# Nanobody mutations at the surface of a PaaI family thioesterase

The nanobody covered several strands, a helix end and neighboring loops on its target, a PaaI family thioesterase from a Syntrophomonadaceae bacterium. This surface mixed acidic and hydrophobic side chains with exposed backbone. All structures and changes in binding described here were computed, and none was measured.

Target sequence: MEKQPVARDCFICGWNNEISMKADYYNDVEAGQVFTEVTIPSYGDGWPGIAHGGIVAALLDETSYRSIWLDGNYQRVMATAEMDVRFLRPTPTGQTLKAVGWTVEMDDVQAQVIAEIRLLDGTVTARCKGLLLKPSEAFLEKCNYEAEISVWKVRED

Starting nanobody: QVQLVESGGGLAKPGGSLRLSCVATGTSGFIYAMGWYRQAPGKDRELVAEIILLSRKRYADSVKGRFTISRDDAKNAVYLQMSDLKSEDTAVYYCNIRLRDPETWSPDLDSYWGQGTRVTVSS

Predicted complex (target, then binder):
């Protein structure tokens, strides 16, 4: 399966961030899904052995967002405007999880996206529905978007 | 109810051109993929070309460089421009779309097919 590039400093995927989860994302083009198998480290705890809800939300945000790149257009940029998170069961730290994301609506200026976090037995621990909006050109210039994406790379392993 | 109406098939000479069209109606979900498959007598149905999401185009190796897929989102239409036709392109061509229901939390894609349009390439 095709492996997506990763950002430099992203907390979820970043290749140059000591505390990044270093998630690797793959395109399942046939299923119309993006996925990762990833472990939340213990420094992501809220309760002992249980991921902080904010960390769970960050993984869901990244996973759902990455579904807009299933067509290989990694220059498409949006920003999360809204996210509805449902915490169904405790999400453990220190064990392998599967996160899966997909797009339910998209055009040039907006997307609606979904992600789930699953235990390897298929149990869903959390899910989200997100609204993504295309940022203004002024915002992209202010954050130096072109320079940022120029250092994105497919992580080797 | 989802319906796919294909047109543009017919008889062509080797080296000729045809343009297939497919219009989707009754779609209430998000169209993840639109494309064309073909089936020659005695063979399995095979992918010819498809557009995934907004911009990914995939082509069978046998048609790459000769066929071009495009879509018109305003009409929910997909087109296949076939150039430099060969006898081995003779087949029934099927329009295909894959939809996702936005009202569920399901990742499942539902697949819909047209009735097929025959393309015959002979001298």
């Amino acid at each position: 399966m095709e492996k997506q590039p990763v950002a430099r400093d992203c907390f979820i995927c970043g290749w140059n961030n000591e505390i990044s989860m270093k998630a690797d994302y793959y395109n399942d083009v046939e299923a119309g899904q993006v996925f990762t198998e990833v472990t939340i480290p213990s420094y992501g705890d809220g309760w002992p052995g249980i991921a902080h809800g904010g960390i769970v939300a960050a993984l869901l945000d990244e996973t759902s967002y990455r579904s807009i790149w299933l067509d290989g257009n990694y220059q498409r940029v949006m920003a999360t405007a809204e996210m509805d998170v449902r915490f169904l069961r405790p999400t453990p730290t220190g064990q392998t999880l599967k996160a899966v994301g997909w797009t339910v609506e998209m055009d040039d200026v907006q997307a609606q996206v979904i992600a789930e976090i699953r235990l390897l037995d298929g149990t869903v621990t959390a899910r989200c529905k997100g609204l993504l909006l295309k940022p203004s050109e002024a915002f992209l210039e202010k954050c130096n978007y072109e320079a940022e994406i120029s250092v994105w790379k497919v992580r080797e392993d | 109810q989802v319906q796919l109406v294909e047109s543009g098939g017919g008889l062509a000479k080797p080296g000729g051109s045809l343009r297939l069209s497919c219009v989707a109606t009754g779609t209430s979900g998000f169209i993840y993929a639109m494309g064309w498959y073909r089936q020659a007598p005695g063979k399995d149905r095979e992918l010819v070309a498809e557009i995934i999401l907004l911009s990914r185009k995939r082509y069978a190796d046998s048609v790459k460089g000769r066929f071009t897929i495009s879509r018109d989102d305003a009409k929910n239409a997909v087109y296949l421009q076939m150039s430099d036709l060969k006898s081995e392109d003779t087949a029934v061509y099927y329009c295909n779309i894959r939809l996702r229901d936005p009202e569920t939390w399901s990742p499942d894609l539902d697949s819909y097919w047209g009735q097929g349009t025959r393309v015959t390439v002979s001298s």

Each round mutated the template, meaning the best design so far, and was compared with it.

## 1. R56L

Binder R56, in CDR2, formed a salt bridge with target E2, hydrogen-bonded to the L70 backbone and lay against D71. R56L gave a large predicted gain and entered the template. Leucine rested on target V29 and D71, suggesting that nonpolar packing suited this spot better than a long, charged side chain.

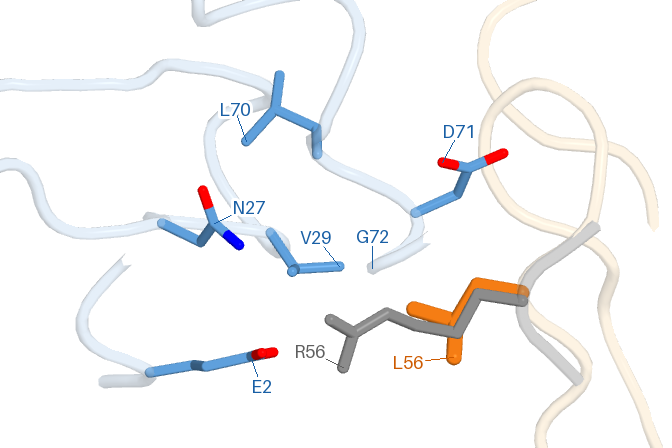
R56L near target E2, V29, L70 and D71, with the old side chain gray, the new one orange and target residues blue. Each close-up shows one of several predicted models, with close polar atoms joined by dashes; the discussion ignores those that don't recur across predictions.

## 2. F30R

F30R replaced a CDR1 ring lying on target V104, E105 and M106. The prediction hardly moved, and the template stayed. Arginine only grazed V104, so the ring's packing appeared dispensable.

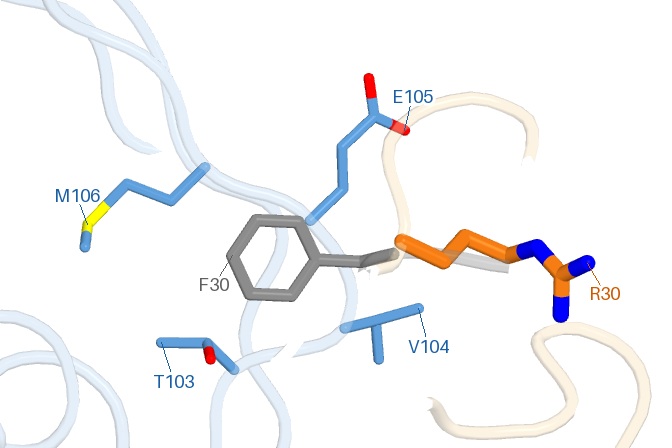
F30R beside target T103 through M106.

## 3. S55K and L109F

Binder S55 hydrogen-bonded to target D71 through both backbone and side chain, while L109 in CDR3 skimmed target E30, A31 and G32. S55K with L109F came out far behind in the prediction. Lysine reached target N73 but lost the side-chain bond, F109 met target A31 and G32, and binder R98 lost its salt bridge to target E30. Either loss may have contributed.

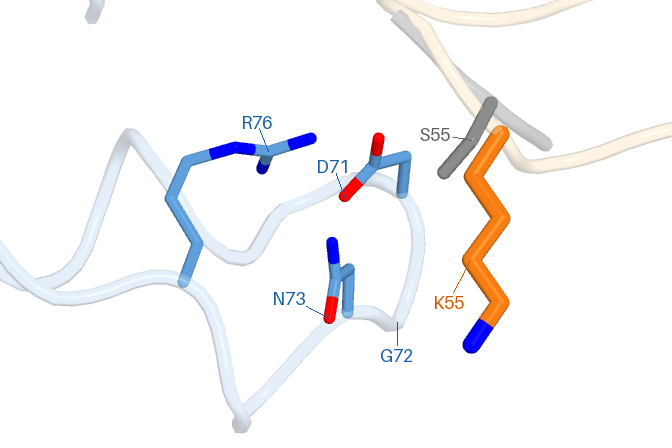
S55K beside target D71, N73 and R76.

## 4. R58Q and S106Y

R58Q replaced a CDR2 residue salt-bridged to target E30, and S106Y enlarged a CDR3 residue that brushed target W102. The pair was computed to be strongly unfavorable. No reliable binding geometry emerged, leaving the cause unresolved.

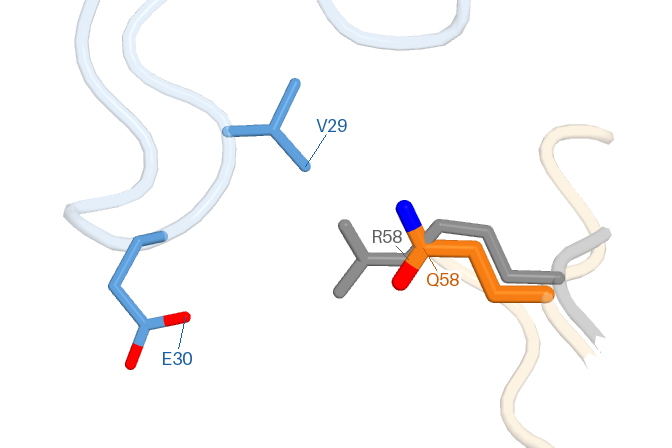
R58Q near target V29 and E30.

## 5. S55H and R100L

Binder R100, in CDR3, hydrogen-bonded to the backbone of target A31, G32 and T103 and leaned on W102. R100L was combined with S55H, at the serine bonded to target D71. The modelled interaction became much weaker, with no dependable placement of the nanobody. Leucine's side chain cannot donate hydrogen bonds, a plausible but unisolated cause.

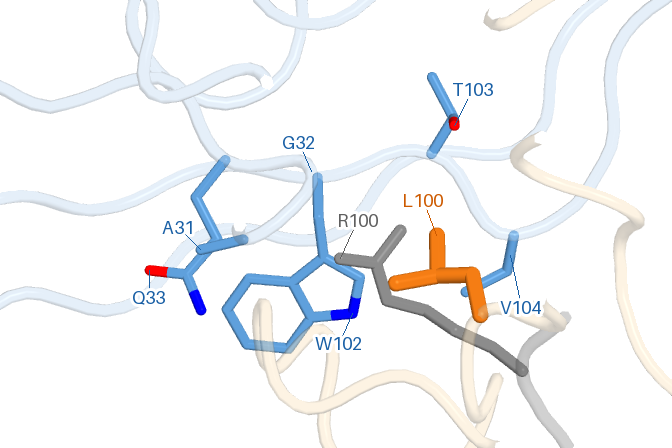
R100L, laid onto the template's pose, near target A31, G32, W102 and T103.

## 6. R58Y

R58Y alone replaced the arginine paired with target E30. The result was a predicted loss. Tyrosine found no lasting contact, and binder F30 lost its packing against target V104. Positive charge opposite E30 was probably useful.

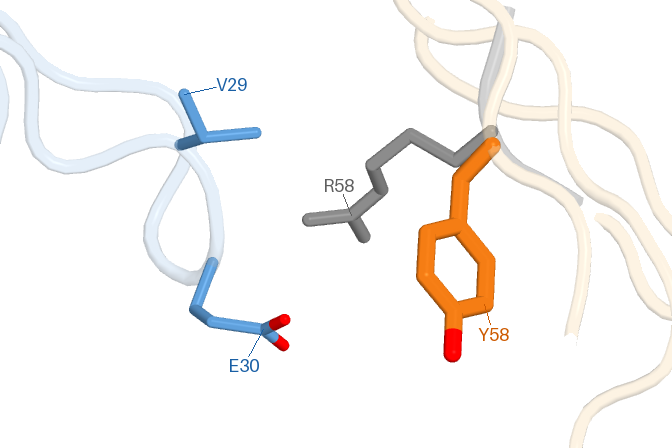
R58Y near target V29 and E30.

## 7. L53G and R100S

Binder L53, in CDR2, nestled among target I68, L70, D71 and M106. L53G removed that side chain, while R100S shortened the residue bonded to target A31, G32 and T103. The variant was far inferior by the score and could not be placed confidently. Lost packing, lost hydrogen bonds or both could have been responsible.

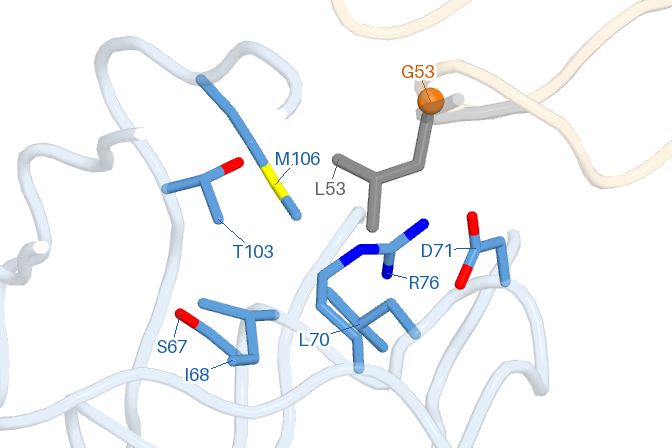
L53G, laid onto the template's pose, among target I68, L70, D71 and M106.

## 8. S55Y

S55Y put an aromatic ring where serine bonded to target D71. A large predicted loss followed. Tyrosine kept the backbone bond and touched target D71, N73 and R76, but this packing apparently could not replace serine's side-chain hydrogen bond.

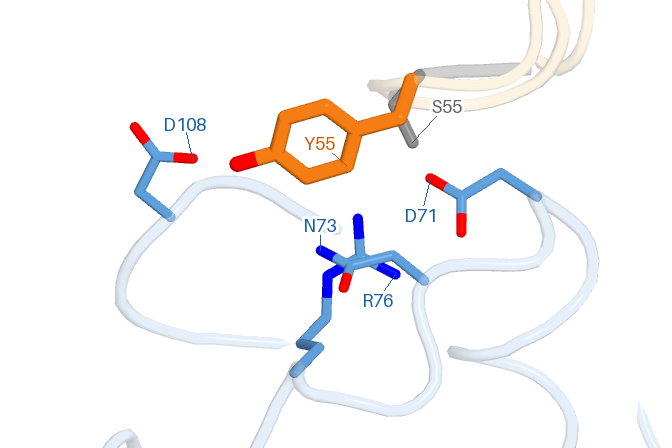
S55Y beside target D71, N73 and R76.

## 9. I52L

Binder I52, in CDR2, rested against target V29. I52L was computed to be highly unfavorable. Leucine still touched V29, so the contacts did not explain the result.

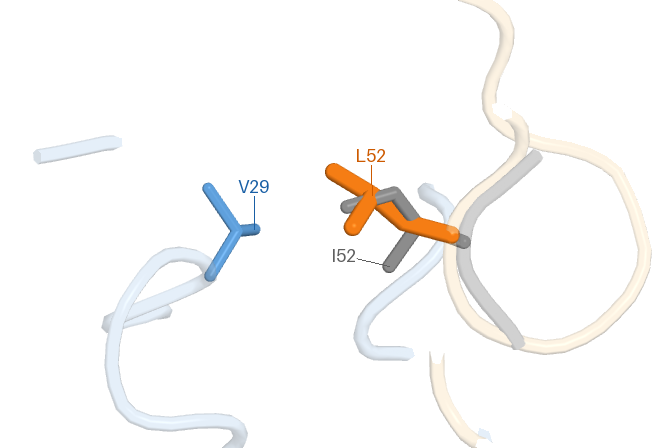
I52L beside target V29.

## 10. S55I

S55I exchanged the hydroxyl bonded to target D71 for a branched hydrocarbon. It fell far behind in the prediction. Isoleucine retained the backbone bond and contacted target D71 and N73, again suggesting that packing was a poor substitute for a polar contact.

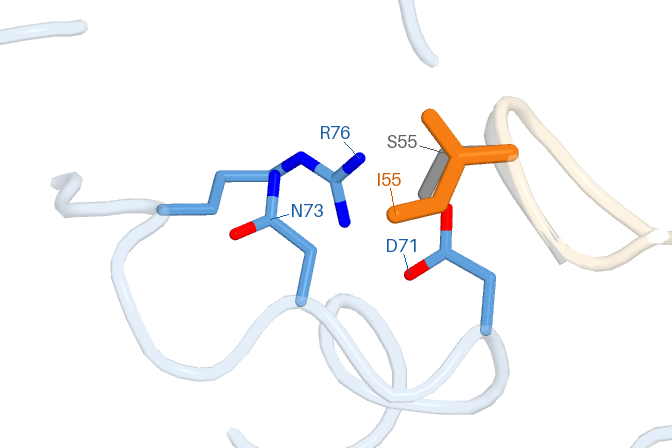
S55I beside target D71, N73 and R76.

## 11. L53I and R100K

L53I moved a branch in the residue touching target I68, L70, D71 and M106, and R100K kept a positive charge beside target A31, G32 and T103. Together they caused a large predicted loss, with no trustworthy pose. Shape may have mattered beyond hydrophobicity or charge at one or both positions.

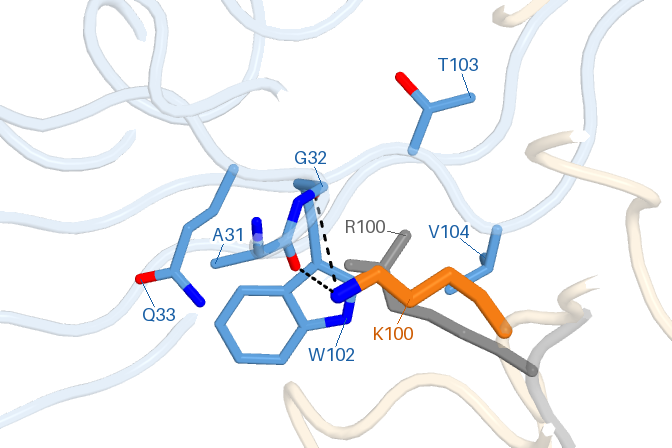
R100K near target A31, G32, W102 and T103.

## 12. S55H

S55H, this time alone, replaced the serine bonded to target D71. The modelled interaction got weaker. Histidine lost the side-chain bond to D71 but formed others with target N73 and R76, perhaps explaining why it cost less than tyrosine or isoleucine. The larger loss in round 5 therefore pointed to an added cost from R100L.

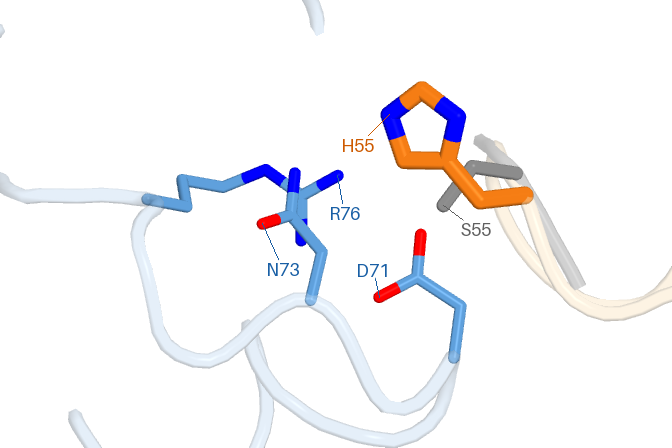
S55H beside target D71, N73 and R76.

## 13. L53S and P107T

L53S altered the leucine among target I68, L70, D71 and M106, and P107T replaced a CDR3 proline lying on target W102. The design was markedly inferior by the score. Threonine still met W102, but serine touched only D71. Binder R98 also lost its salt bridge, and binder R100 its bond to target T103. Reduced hydrophobic packing was a likely contributor, although the mutations were not separated.

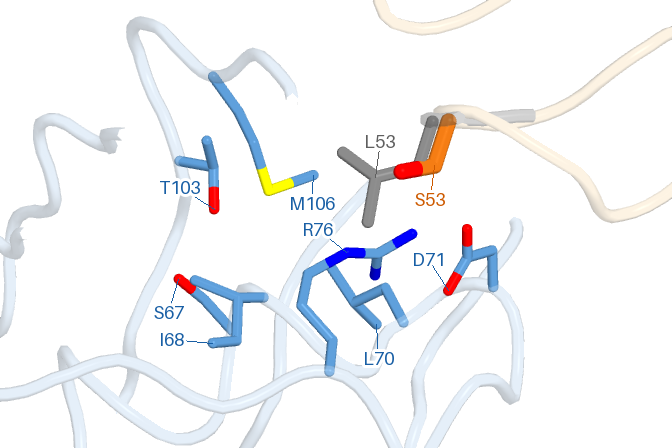
L53S among target I68, L70, D71 and M106.

## 14. S55D and R100H

S55D placed an acid at the contact with target D71, while R100H replaced the arginine bonded to target A31, G32 and T103. The pair came out about level in the prediction and was not kept. Aspartate sat near the like-charged D71, but hydrogen-bonded to target N73 and formed a salt bridge with R76. Histidine retained the bond to target G32 and packing against W102. The new polar contacts may have offset those lost.

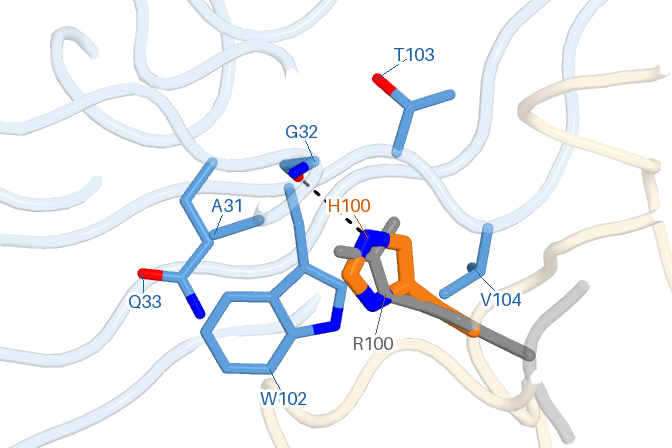
R100H near target A31, G32, W102 and T103.

## 15. L99V and E103H

L99V and E103H changed CDR3 residues that had no persistent target contact. They yielded a predicted gain, and both joined the template. Neither new residue touched the target steadily, but binder F30 gained packing against target T103, and binder R100 against target V104. The effect may have been indirect, through loop shape or reduced negative charge near an acidic surface.

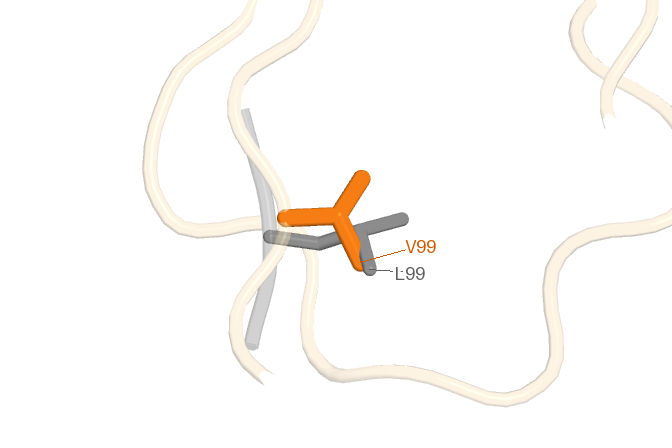
L99V, with no target residue close enough to be drawn.

## 16. F30W and L53F

Binder F30 now lay along target T103 through M106, and binder L53 touched target L70, D71 and M106. Enlarging both, with F30W and L53F, made the modelled interaction much weaker. Tryptophan lost M106, while F53 added target I68 and T103. Binder L54 and S55 lost their backbone bonds to target D71, suggesting that the extra bulk displaced CDR2.

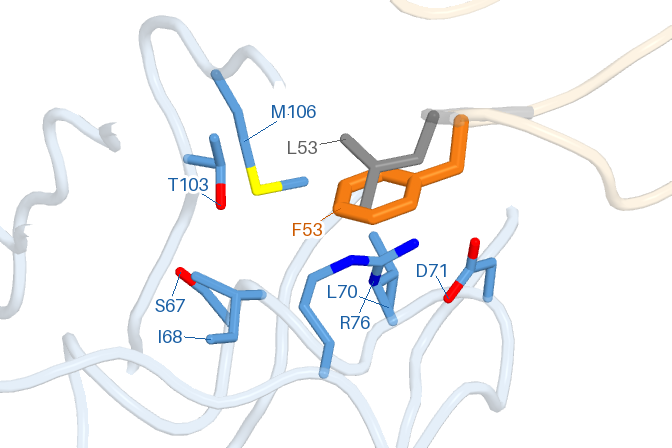
L53F among target I68, L70, D71, T103 and M106.

## 17. R100Y and W105L

R100Y replaced the arginine bonded to target A31, G32 and T103. W105L shrank a CDR3 residue spread over target R86, I114, R127, C128 and K129. The predicted loss was large. Of those backbone bonds, tyrosine kept only the one to G32, and leucine reached only I114 and R127. Because histidine had similarly reduced bonding in round 14 without a net loss, the missing tryptophan was a plausible contributor.

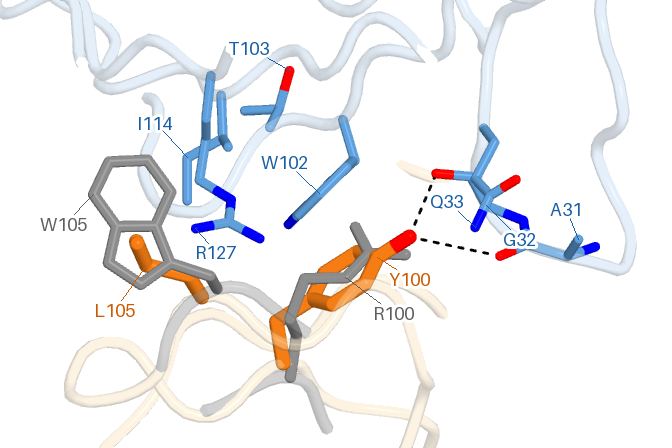
R100Y and W105L near target G32, W102, I114 and R127.

## 18. F30L and L54Q

F30L replaced the ring along target T103 through M106. L54Q changed a CDR2 residue that touched target R76, M106 and D107 and bonded to D71 through its backbone. The pair came out ahead in the prediction and became the template. Binder L30 rested on target T103 and V104 and gained a backbone-to-backbone hydrogen bond with V104, while glutamine kept only the D71 bond. The smaller leucine may have let CDR1 approach the strand, but neither mutation was tested alone.

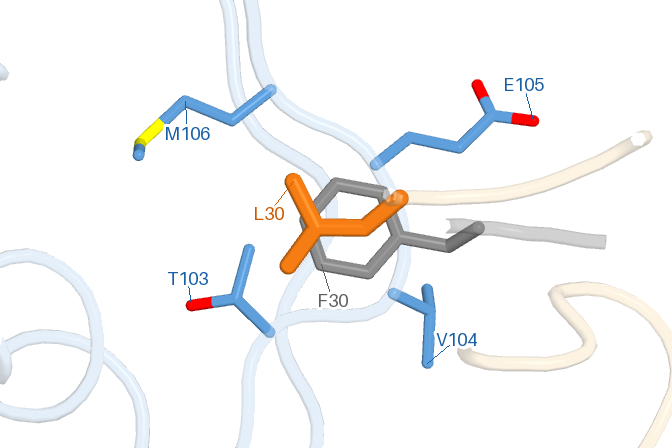
F30L beside target T103 through M106.

## The final design and what the target wants

The best design came from round 18 and carried F30L, L54Q, R56L, L99V and E103H. It was far superior to the start by the score, with a confidently predicted interface.

Final sequence: QVQLVESGGGLAKPGGSLRLSCVATGTSGLIYAMGWYRQAPGKDRELVAEIILQSLKRYADSVKGRFTISRDDAKNAVYLQMSDLKSEDTAVYYCNIRVRDPHTWSPDLDSYWGQGTRVTVSS

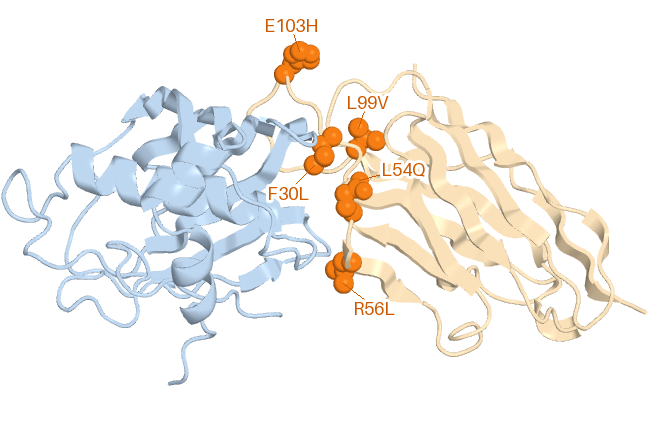
The final complex, with the target pale blue, the binder pale orange and side chains differing from the start as orange spheres.

In CDR2, the predictions favored binder I52 and L56 against target V29, leucine at 53 beside target M106, and arginine at 58 opposite target E30. Target D71 anchored the backbone of binder positions 54 and 55. Serine suited 55, and aspartate was tolerated there alongside R100H.

In CDR3, the favored design kept R100 donating hydrogen bonds to target backbone, P107 against target W102, and the broad W105 ring across target I114 and R127 through K129. Binder V99 and H103 helped as a pair without steady contact, and CDR1 position 30 did not need an aromatic ring.

The predictions argued against bulky residues at binder position 55, leucine at 52 and removal of the charge at 58. Every pair that replaced L53 or W105 also fell far behind, and added packing was no assurance of a predicted gain when hydrogen bonds to target D71 were lost.